The binder covered a largely hydrophobic helical face of a DUF202 domain-containing protein from Alienimonas, along with a neighbouring loop and several basic side chains. All structures and outcomes here were computed, and none was checked by experiment.

Target sequence: MTDRAASPLAGASSVEELDRRWERERHRLSLPGKAPGSRYEPTYARAAFMSGTGYLAAWVLRTVLSEEPAARTALPAFVAAVATAGGLWLFWKTWRFNRARAAYRARREELR

Starting binder sequence: SKLEIVLEILKEKIEEIIEEIKKEMEEMKEYVEEVKEEVEEEGGEDEEEEEEIEDLEEEVKDLPLAAFVMYLFDIFIIIIIVSLILAQ

This is the structural model for those sequences.
């Protein structure tokens, strides 16, 4: 009996069965988009863009709050922390997706 | 003050986002329950149907955080736009 977390693709005995299992896994690992029912594949570029946009927001906000000393430090720092967390979360989701895709491609090559 | 303006706009947007996510969550939970009831009425031993239910349940678990992260970009854009307007 195989490890259930490691094996959704390993039990497939044909390319057709593997491709079917991969499409289900691909959908499961994709993230919800803004349009109803839409999904997108996470990418490292999206993770970097998330963090980068957040850091820009924090920097612009700091310049606007220059006359409020405590808020000038605290609120932009919180925005930057959230940007870092969001970017790291997307990075992890991208890594997970890419690892699964690599496993699929390796298994598909074995079954040719 | 500029701070109060930023905080009020953010509060309103975040409340809007939370309500939208709650609505999406409830709709998905209702759909999963409907699928489960159909599978139980049909005997529920099809391996493919059980996998579909497991996938849907995992999707429901992940939905609040994934949706919020998707809206995070909008929050950052709003901060930038409001800040640029206040800098005038």
């Amino acid at each position: 009996m195989t490890d259930r977390a490691a094996s959704p693709l390993a039990g497939a005995s044909s390319v057709e069965e593997l491709d079917r299992r991969w499409e289900r896994e691909r959908h499961r690992l994709s993230l919800p988009g803004k349009a109803p029912g839409s999904r997108y594949e996470p990418t490292y570029a999206r993770a970097a863009f998330m963090s980068g946009t957040g850091y820009l927001a924090a920097w612009v906000l700091r310049t606007v709050l220059s006359e409020e000393p405590a808020a000038r430090t605290a609120l932009p720092a919180f925005v930057a922390a959230v940007a870092t967390a969001g970017g790291l979360w997307l990075f992890w989701k991208t890594w997970r997706f890419n690892r699964a895709r690599a496993a699929y491609r390796a298994r598909r090559e074995e079954l040719r | 003050s500029k701070l109060e303006i930023v905080l009020e706009i953010l509060k309103e947007k975040i409340e809007e986002i939370i309500e939208e996510i709650k609505k999406e969550m409830e709709e998905m939970k209702e759909y999963v329950e409907e699928v489960k009831e159909e599978v139980e009425e049909e005997g529920g031993e099809d391996e493919e149907e059980e996998e579909e239910i497991e996938d849907l349940e995992e999707e429901v678990k992940d939905l609040p955080l994934a949706a919020f992260v998707m809206y995070l970009f909008d929050i950052f854009i709003i901060i930038i736009i409001v800040s640029l307007i206040l800098a005038q």

The binder had two helices, and the second supplied most of the contacts. Each candidate was made from the incumbent, the best design up to that point, and compared with it. Mutated residues always belong to the binder, and the partners they touch belong to the target.

## Candidate 1

Glu59Asp/Ala66Ser/Leu86Lys altered three sites along the second helix. Glu59 had formed a salt bridge with the target's Arg39, Ala66 had rested against Pro32 and Trp89, and Leu86 had touched Val64.

The candidate came out far behind in the prediction. Asp59 and Lys86 found no stable partners, and Ser66 kept only Pro32. The shorter acid probably fell short of Arg39, though the damage could not be assigned to one mutation.

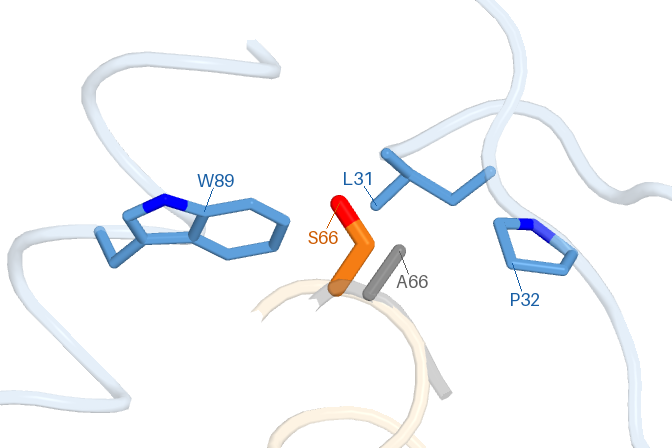
Ala66Ser near Leu31, Pro32 and Trp89, with the old side chain gray, the new one orange and target residues blue. In every panel, a dashed line is a polar contact in that particular model; a bond that most other predictions lack is treated as absent in the text.

## Candidate 2

Ala66Glu/Phe73Pro replaced the alanine beside the target's Pro32 and Trp89 and a phenylalanine lying against Phe49 and Thr53.

This pair outperformed the starting design in silico and became the incumbent. Glu66 kept both contacts and took over a salt bridge to the target's Lys93 from the binder's Asp62, while Pro73 met Phe49 and Met50. Glutamate plausibly suited the site because its methylenes can cover nonpolar surface while its tip reaches lysine. Proline usually strains a helix, and its own contribution was unresolved.

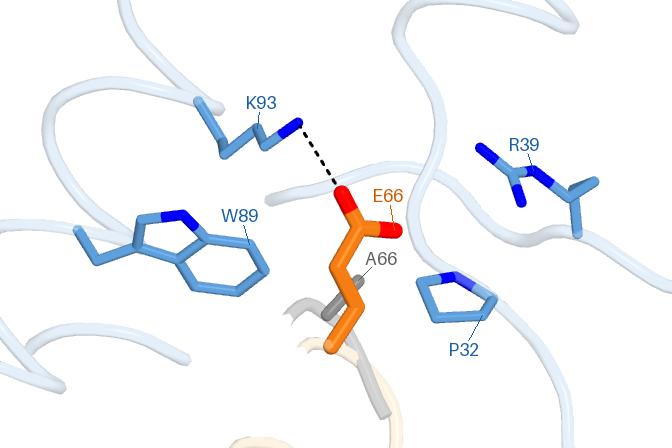
Ala66Glu beside the target's Pro32, Arg39, Trp89 and Lys93.

## Candidate 3

In Val32Ala/Glu66Asn/Ile77Gly, Val32 had no lasting target contact, Glu66 held the Lys93 salt bridge, and Ile77 only grazed Phe49.

The design was predicted to bind worse. Asn66 still touched Pro32 and Trp89 but lost the salt bridge, and Ala32 and Gly77 had no steady partners. The missing charge was a likely cause, although the smaller residues could also have loosened the binder's fold.

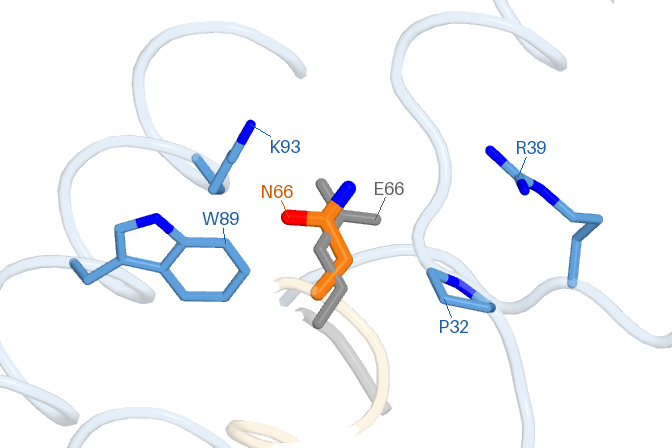
Glu66Asn with the target's Pro32, Arg39, Trp89 and Lys93.

## Candidate 4

Met70Ile/Phe76Leu exchanged two hydrophobic residues. Met70 had reached the target's Leu31, Pro32 and Tyr40, while Phe76 sat against Thr53, Gly54, Val79 and Ala83.

It ranked far worse. Ile70 retained only Tyr40, and Leu76 traded Val79 for Ala57. Shape appeared to matter: branched isoleucine lacks methionine's reach, and leucine may have filled the hollow over the target's Gly54 less well than a flat ring.

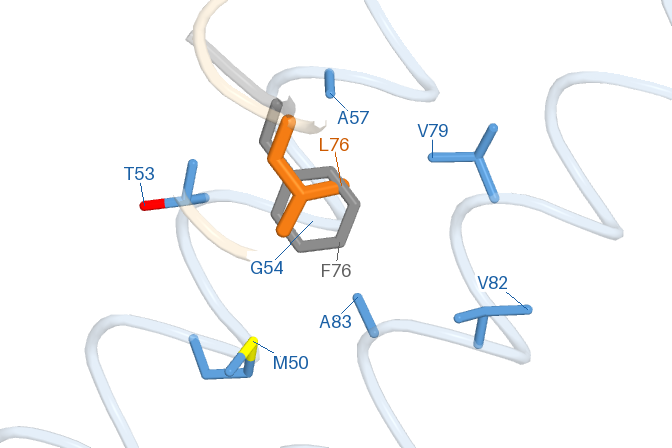
Phe76Leu among the target's Met50, Thr53, Gly54, Ala57, Val79, Val82 and Ala83.

## Candidate 5

Leu3Tyr/Glu27Ile/Glu66Met involved both helices. Leu3 had contacted the target's Leu65, Glu68 and Ala71, Glu27 had touched Pro36, and Glu66 had paired with Lys93.

Together, the mutations were expected to hurt. Tyr3 exchanged Ala71 for Arg72 and Leu75, Ile27 added Gly37, and Met66 added Leu31 but could not form the salt bridge. The extra packing may not have repaid that loss, and the binder's Lys2 and Leu84 also lost their contacts.

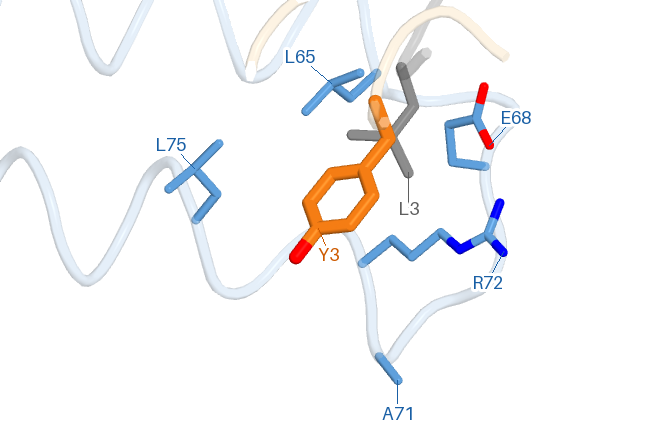
Leu3Tyr near the target's Leu65, Glu68, Ala71, Arg72 and Leu75.

## Candidate 6

Glu51Leu/Leu63Tyr/Leu65Phe removed a salt bridge and backbone hydrogen bond between Glu51 and the target's Arg24. Leu63 had lain against Pro32, and the binder's Leu65 had no steady partner.

The candidate came out ahead in the prediction and took over as incumbent. Leu51 only brushed Arg24, Tyr63 stayed on Pro32, and Phe65 reached Trp89. The binder's Glu24 also engaged the target's Pro36 and the Gly37 backbone. Aromatic rings pack well against proline and tryptophan, which may have explained the gain, while the binder's Asp55 still paired with Arg24.

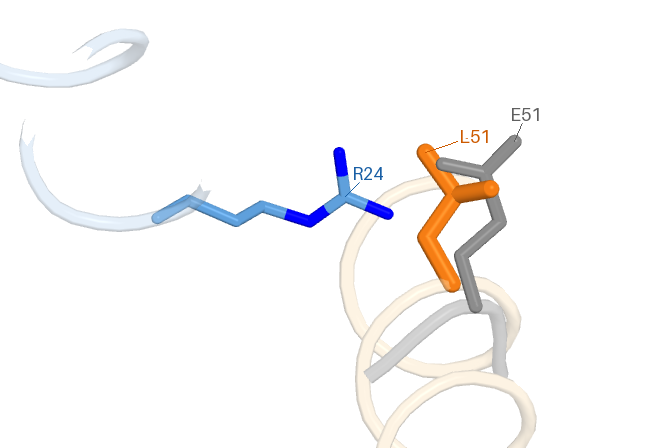
Glu51Leu next to the target's Arg24.

## Candidate 7

Glu15Lys/Ile77Gly changed a first-helix glutamate with no steady contact and the isoleucine that skimmed the target's Phe49.

The ranking was essentially unchanged, so the incumbent stayed. Neither new residue engaged the target. Tolerance of Gly77 here suggested that candidate 3 had suffered more from its other mutations.

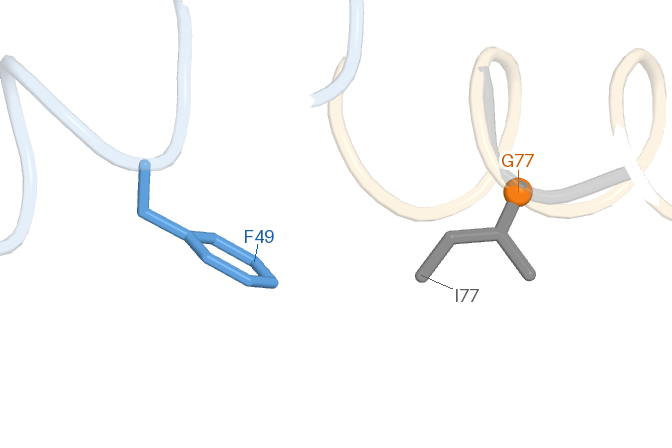
Ile77Gly beside the target's Phe49.

## Candidate 8

Lys11Gly/Glu30Lys replaced two first-helix residues, neither in stable contact with the target.

This design tied with the incumbent in silico and was not kept. The contacts stayed as they were, presumably because both sites lay outside the interface.

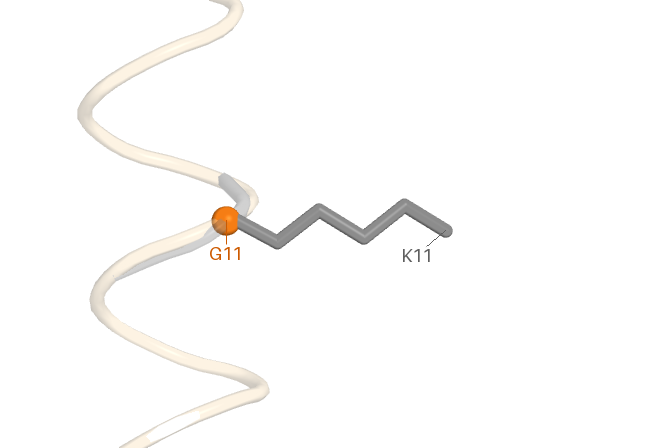
Lys11Gly, with no target residue close enough to be drawn.

## Candidate 9

In Asp55Asn/Asp74Ser/Phe76Tyr, the aspartates had formed salt bridges with the target's Arg24 and Lys34, respectively. Phe76 had occupied the pocket lined by Met50, Thr53, Gly54, Val79, Val82 and Ala83.

The candidate underperformed in silico. Both salt bridges disappeared, and Tyr76 lost Val82 while hydrogen bonding to the Ala83 backbone. The lost charge pairs, a hydroxyl in a mostly nonpolar pocket, or both could have been responsible.

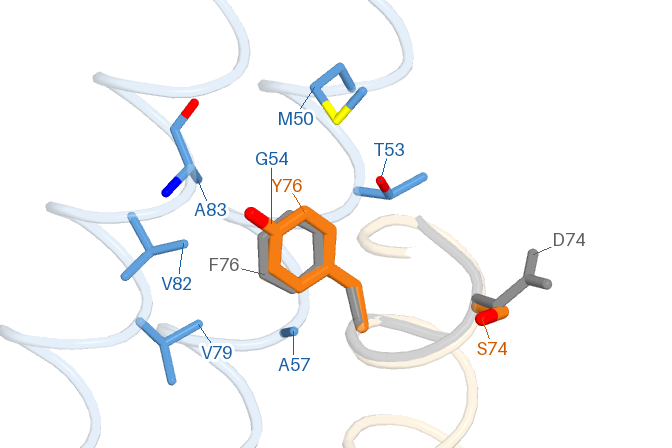
Phe76Tyr and Asp74Ser, shown with the target's Met50, Thr53, Gly54, Ala57, Val79, Val82 and Ala83.

## Candidate 10

Ser83Ala/Gln88Asn changed a serine facing the target's Val60 and Val64 and the binder's last residue, which had no regular partner.

Predicted binding stayed about level, leaving the incumbent in place. Ala83 kept both valines, so the serine hydroxyl seemed dispensable. The binder's Leu86 slipped off Val64 at no evident cost.

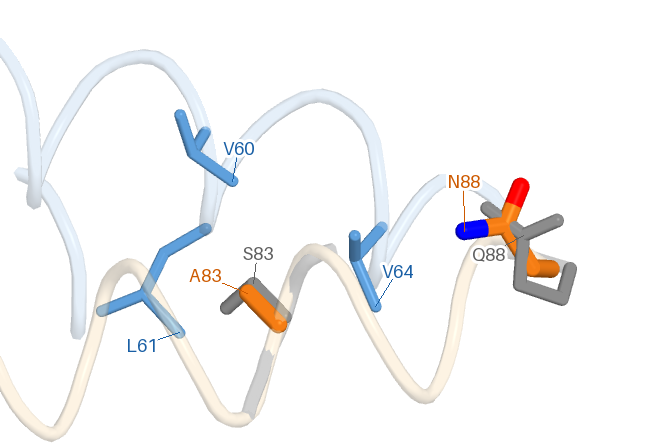
Ser83Ala and Gln88Asn, shown with the target's Val60, Leu61 and Val64.

## Candidate 11

In Val6Ile/Glu24His/Glu45Gly, Val6 had touched the target's Leu61, Glu24 had met Pro36 and the Gly37 backbone, and Glu45 sat in a loop without steady contacts.

The design ranked about the same and was set aside. Ile6 kept Leu61, while His24 kept Pro36 but lost the hydrogen bond, which therefore probably contributed little.

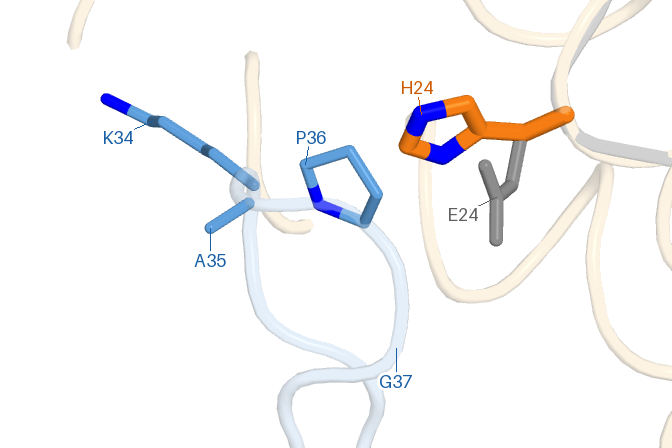
Glu24His along the target's Lys34, Ala35, Pro36 and Gly37.

## Candidate 12

Leu72Gln/Leu86Lys replaced leucines that had contacted the target's Met50 and Val82, and its Val64, respectively.

Weaker binding was predicted. Gln72 held only Met50, and although Lys86 still touched Val64, the binder's Leu3 and Val6 lost contacts. Polar groups likely fitted this greasy surface poorly. Leu86Lys had also appeared in candidate 1, but was never tested alone.

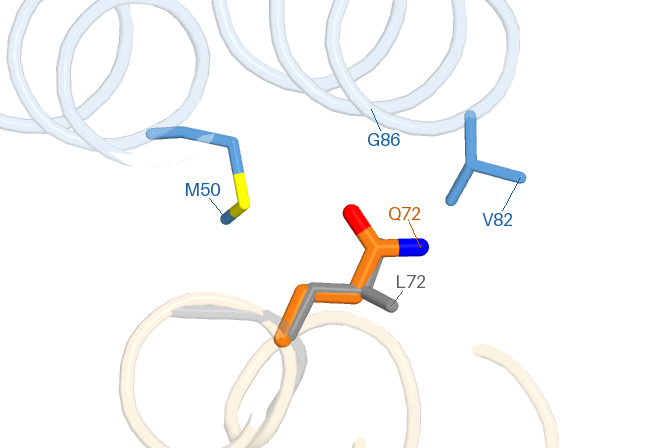
Leu72Gln near the target's Met50, Val82 and Gly86.

## Candidate 13

Tyr63Phe/Ser83Leu removed the hydroxyl from the ring on the target's Pro32 and enlarged the residue facing Val60 and Val64.

The prediction hardly moved, and the incumbent remained. Phe63 kept Pro32. Leu83 additionally reached the target's Leu61 and Leu65, but the binder's Val6 lost Leu61 and Leu3 lost Ala71, so the added bulk may simply have displaced existing packing.

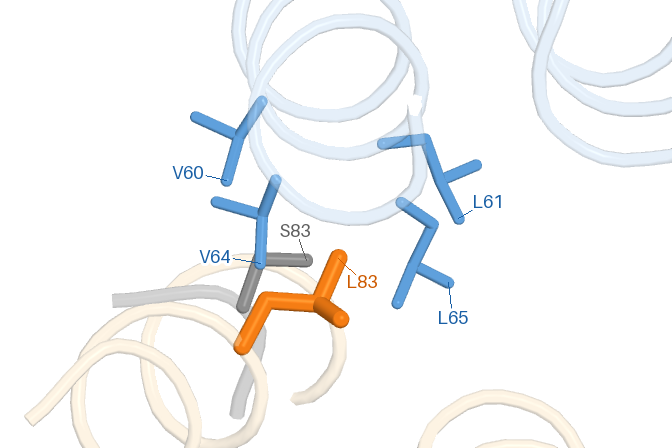
Ser83Leu against the target's Val60, Leu61, Val64 and Leu65.

## Candidate 14

Leu51Lys/Glu66Asn/Phe76Lys changed the leucine at the fringe of the target's Arg24, the glutamate paired with Lys93, and the phenylalanine in the pocket over Gly54.

It fell far behind in the prediction. No reliable binding arrangement emerged, so new contacts could not be read. Burying a charge in the nonpolar pocket was the leading suspect, perhaps compounded by removing Lys93's partner and placing a lysine near Arg24.

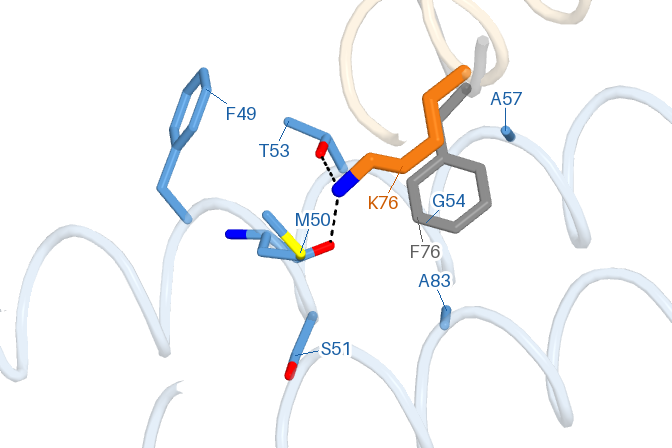
Phe76Lys with the target's Phe49, Met50, Ser51, Thr53, Gly54, Ala57 and Ala83.

## Candidate 15

In Lys2Glu/Glu59Asp/Leu72Ile, Lys2 had touched the target's Val64, Glu59 had hydrogen bonded to His27 and paired with Arg39, and Leu72 had lain against Met50 and Val82.

This combination ranked worse. Glu2 and Ile72 preserved their contacts, whereas Asp59 lost Arg39 and barely reached His27. As in candidate 1, aspartate appeared too short, making it the likeliest cause.

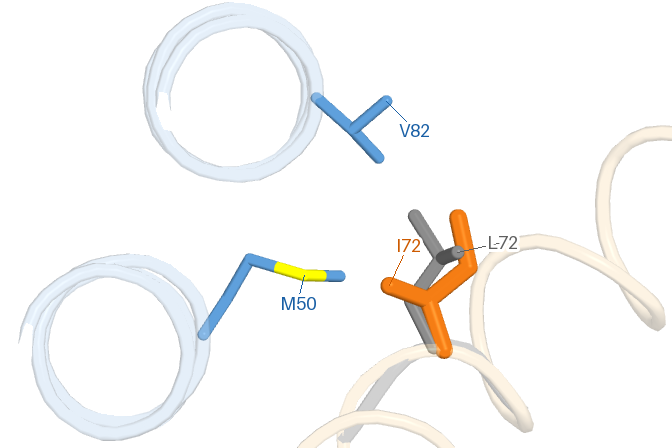
Leu72Ile beside the target's Met50 and Val82.

## Candidate 16

Val6Ile/Leu51Ala/Ser83Ala changed residues that had touched the target's Leu61, grazed Arg24, and faced Val60 and Val64, respectively.

The candidate drew level in silico and was not adopted. Each new residue kept its predecessor's partners, though the binder's Phe76 and Leu86 shed some contacts. Tolerance of Ala51 suggested that leucine's bulk there had contributed little to candidate 6.

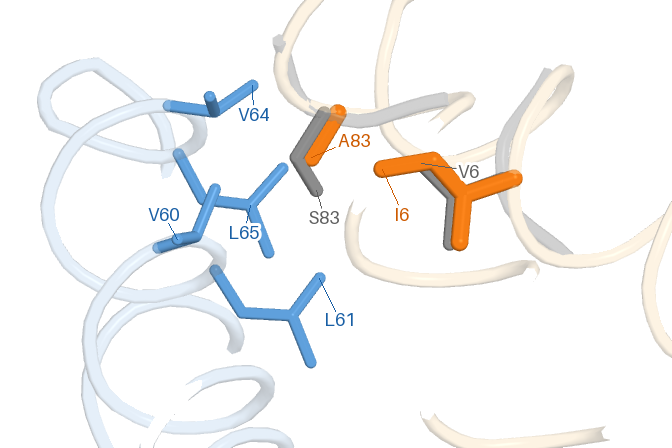
Ser83Ala and Val6Ile, shown with the target's Val60, Leu61, Val64 and Leu65.

## The resulting design

Candidate 6 was the best overall, carrying Glu51Leu/Leu63Tyr/Leu65Phe/Ala66Glu/Phe73Pro. It ranked better than the starting design, and its interface was predicted with confidence.

Final binder sequence: SKLEIVLEILKEKIEEIIEEIKKEMEEMKEYVEEVKEEVEEEGGEDEEEELEIEDLEEEVKDYPFEAFVMYLPDIFIIIIIVSLILAQ

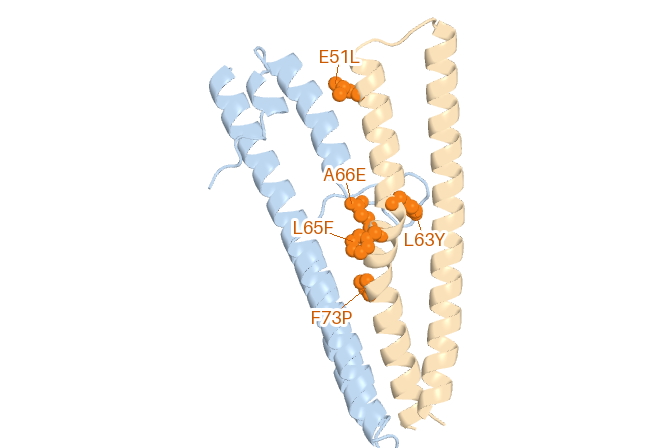
The whole final complex, with the target pale blue, the binder pale orange and side chains that differ from the start as orange spheres.

## What the target wanted

Because mutations always came in groups, preferences at single positions remained inferences. The predictions favored a hydrophobic core built on the binder's Phe76, in the pocket over the target's Gly54. Every candidate with leucine, tyrosine or lysine there fell behind. They also favored keeping Met70 and Leu72, and the binder's Pro73, Ile79, Ile80 and Leu84 completed the modelled nonpolar face. Aromatic residues at binder positions 63 and 65 appeared to suit the target's Pro32 and Trp89.

Around that core, the predictions favored acids matched to the target's basic residues: Glu59 for Arg39, Glu66 for Lys93 and, less certainly, Asp55 for Arg24 and Asp74 for Lys34. Binder positions 6, 11, 15, 24, 30, 45, 51, 77, 83 and 88 tolerated some substitution. The changes to avoid, by these predictions, were shortening or neutralizing the paired acids, shrinking or charging position 76, and putting polar side chains in place of Leu72 and Leu86.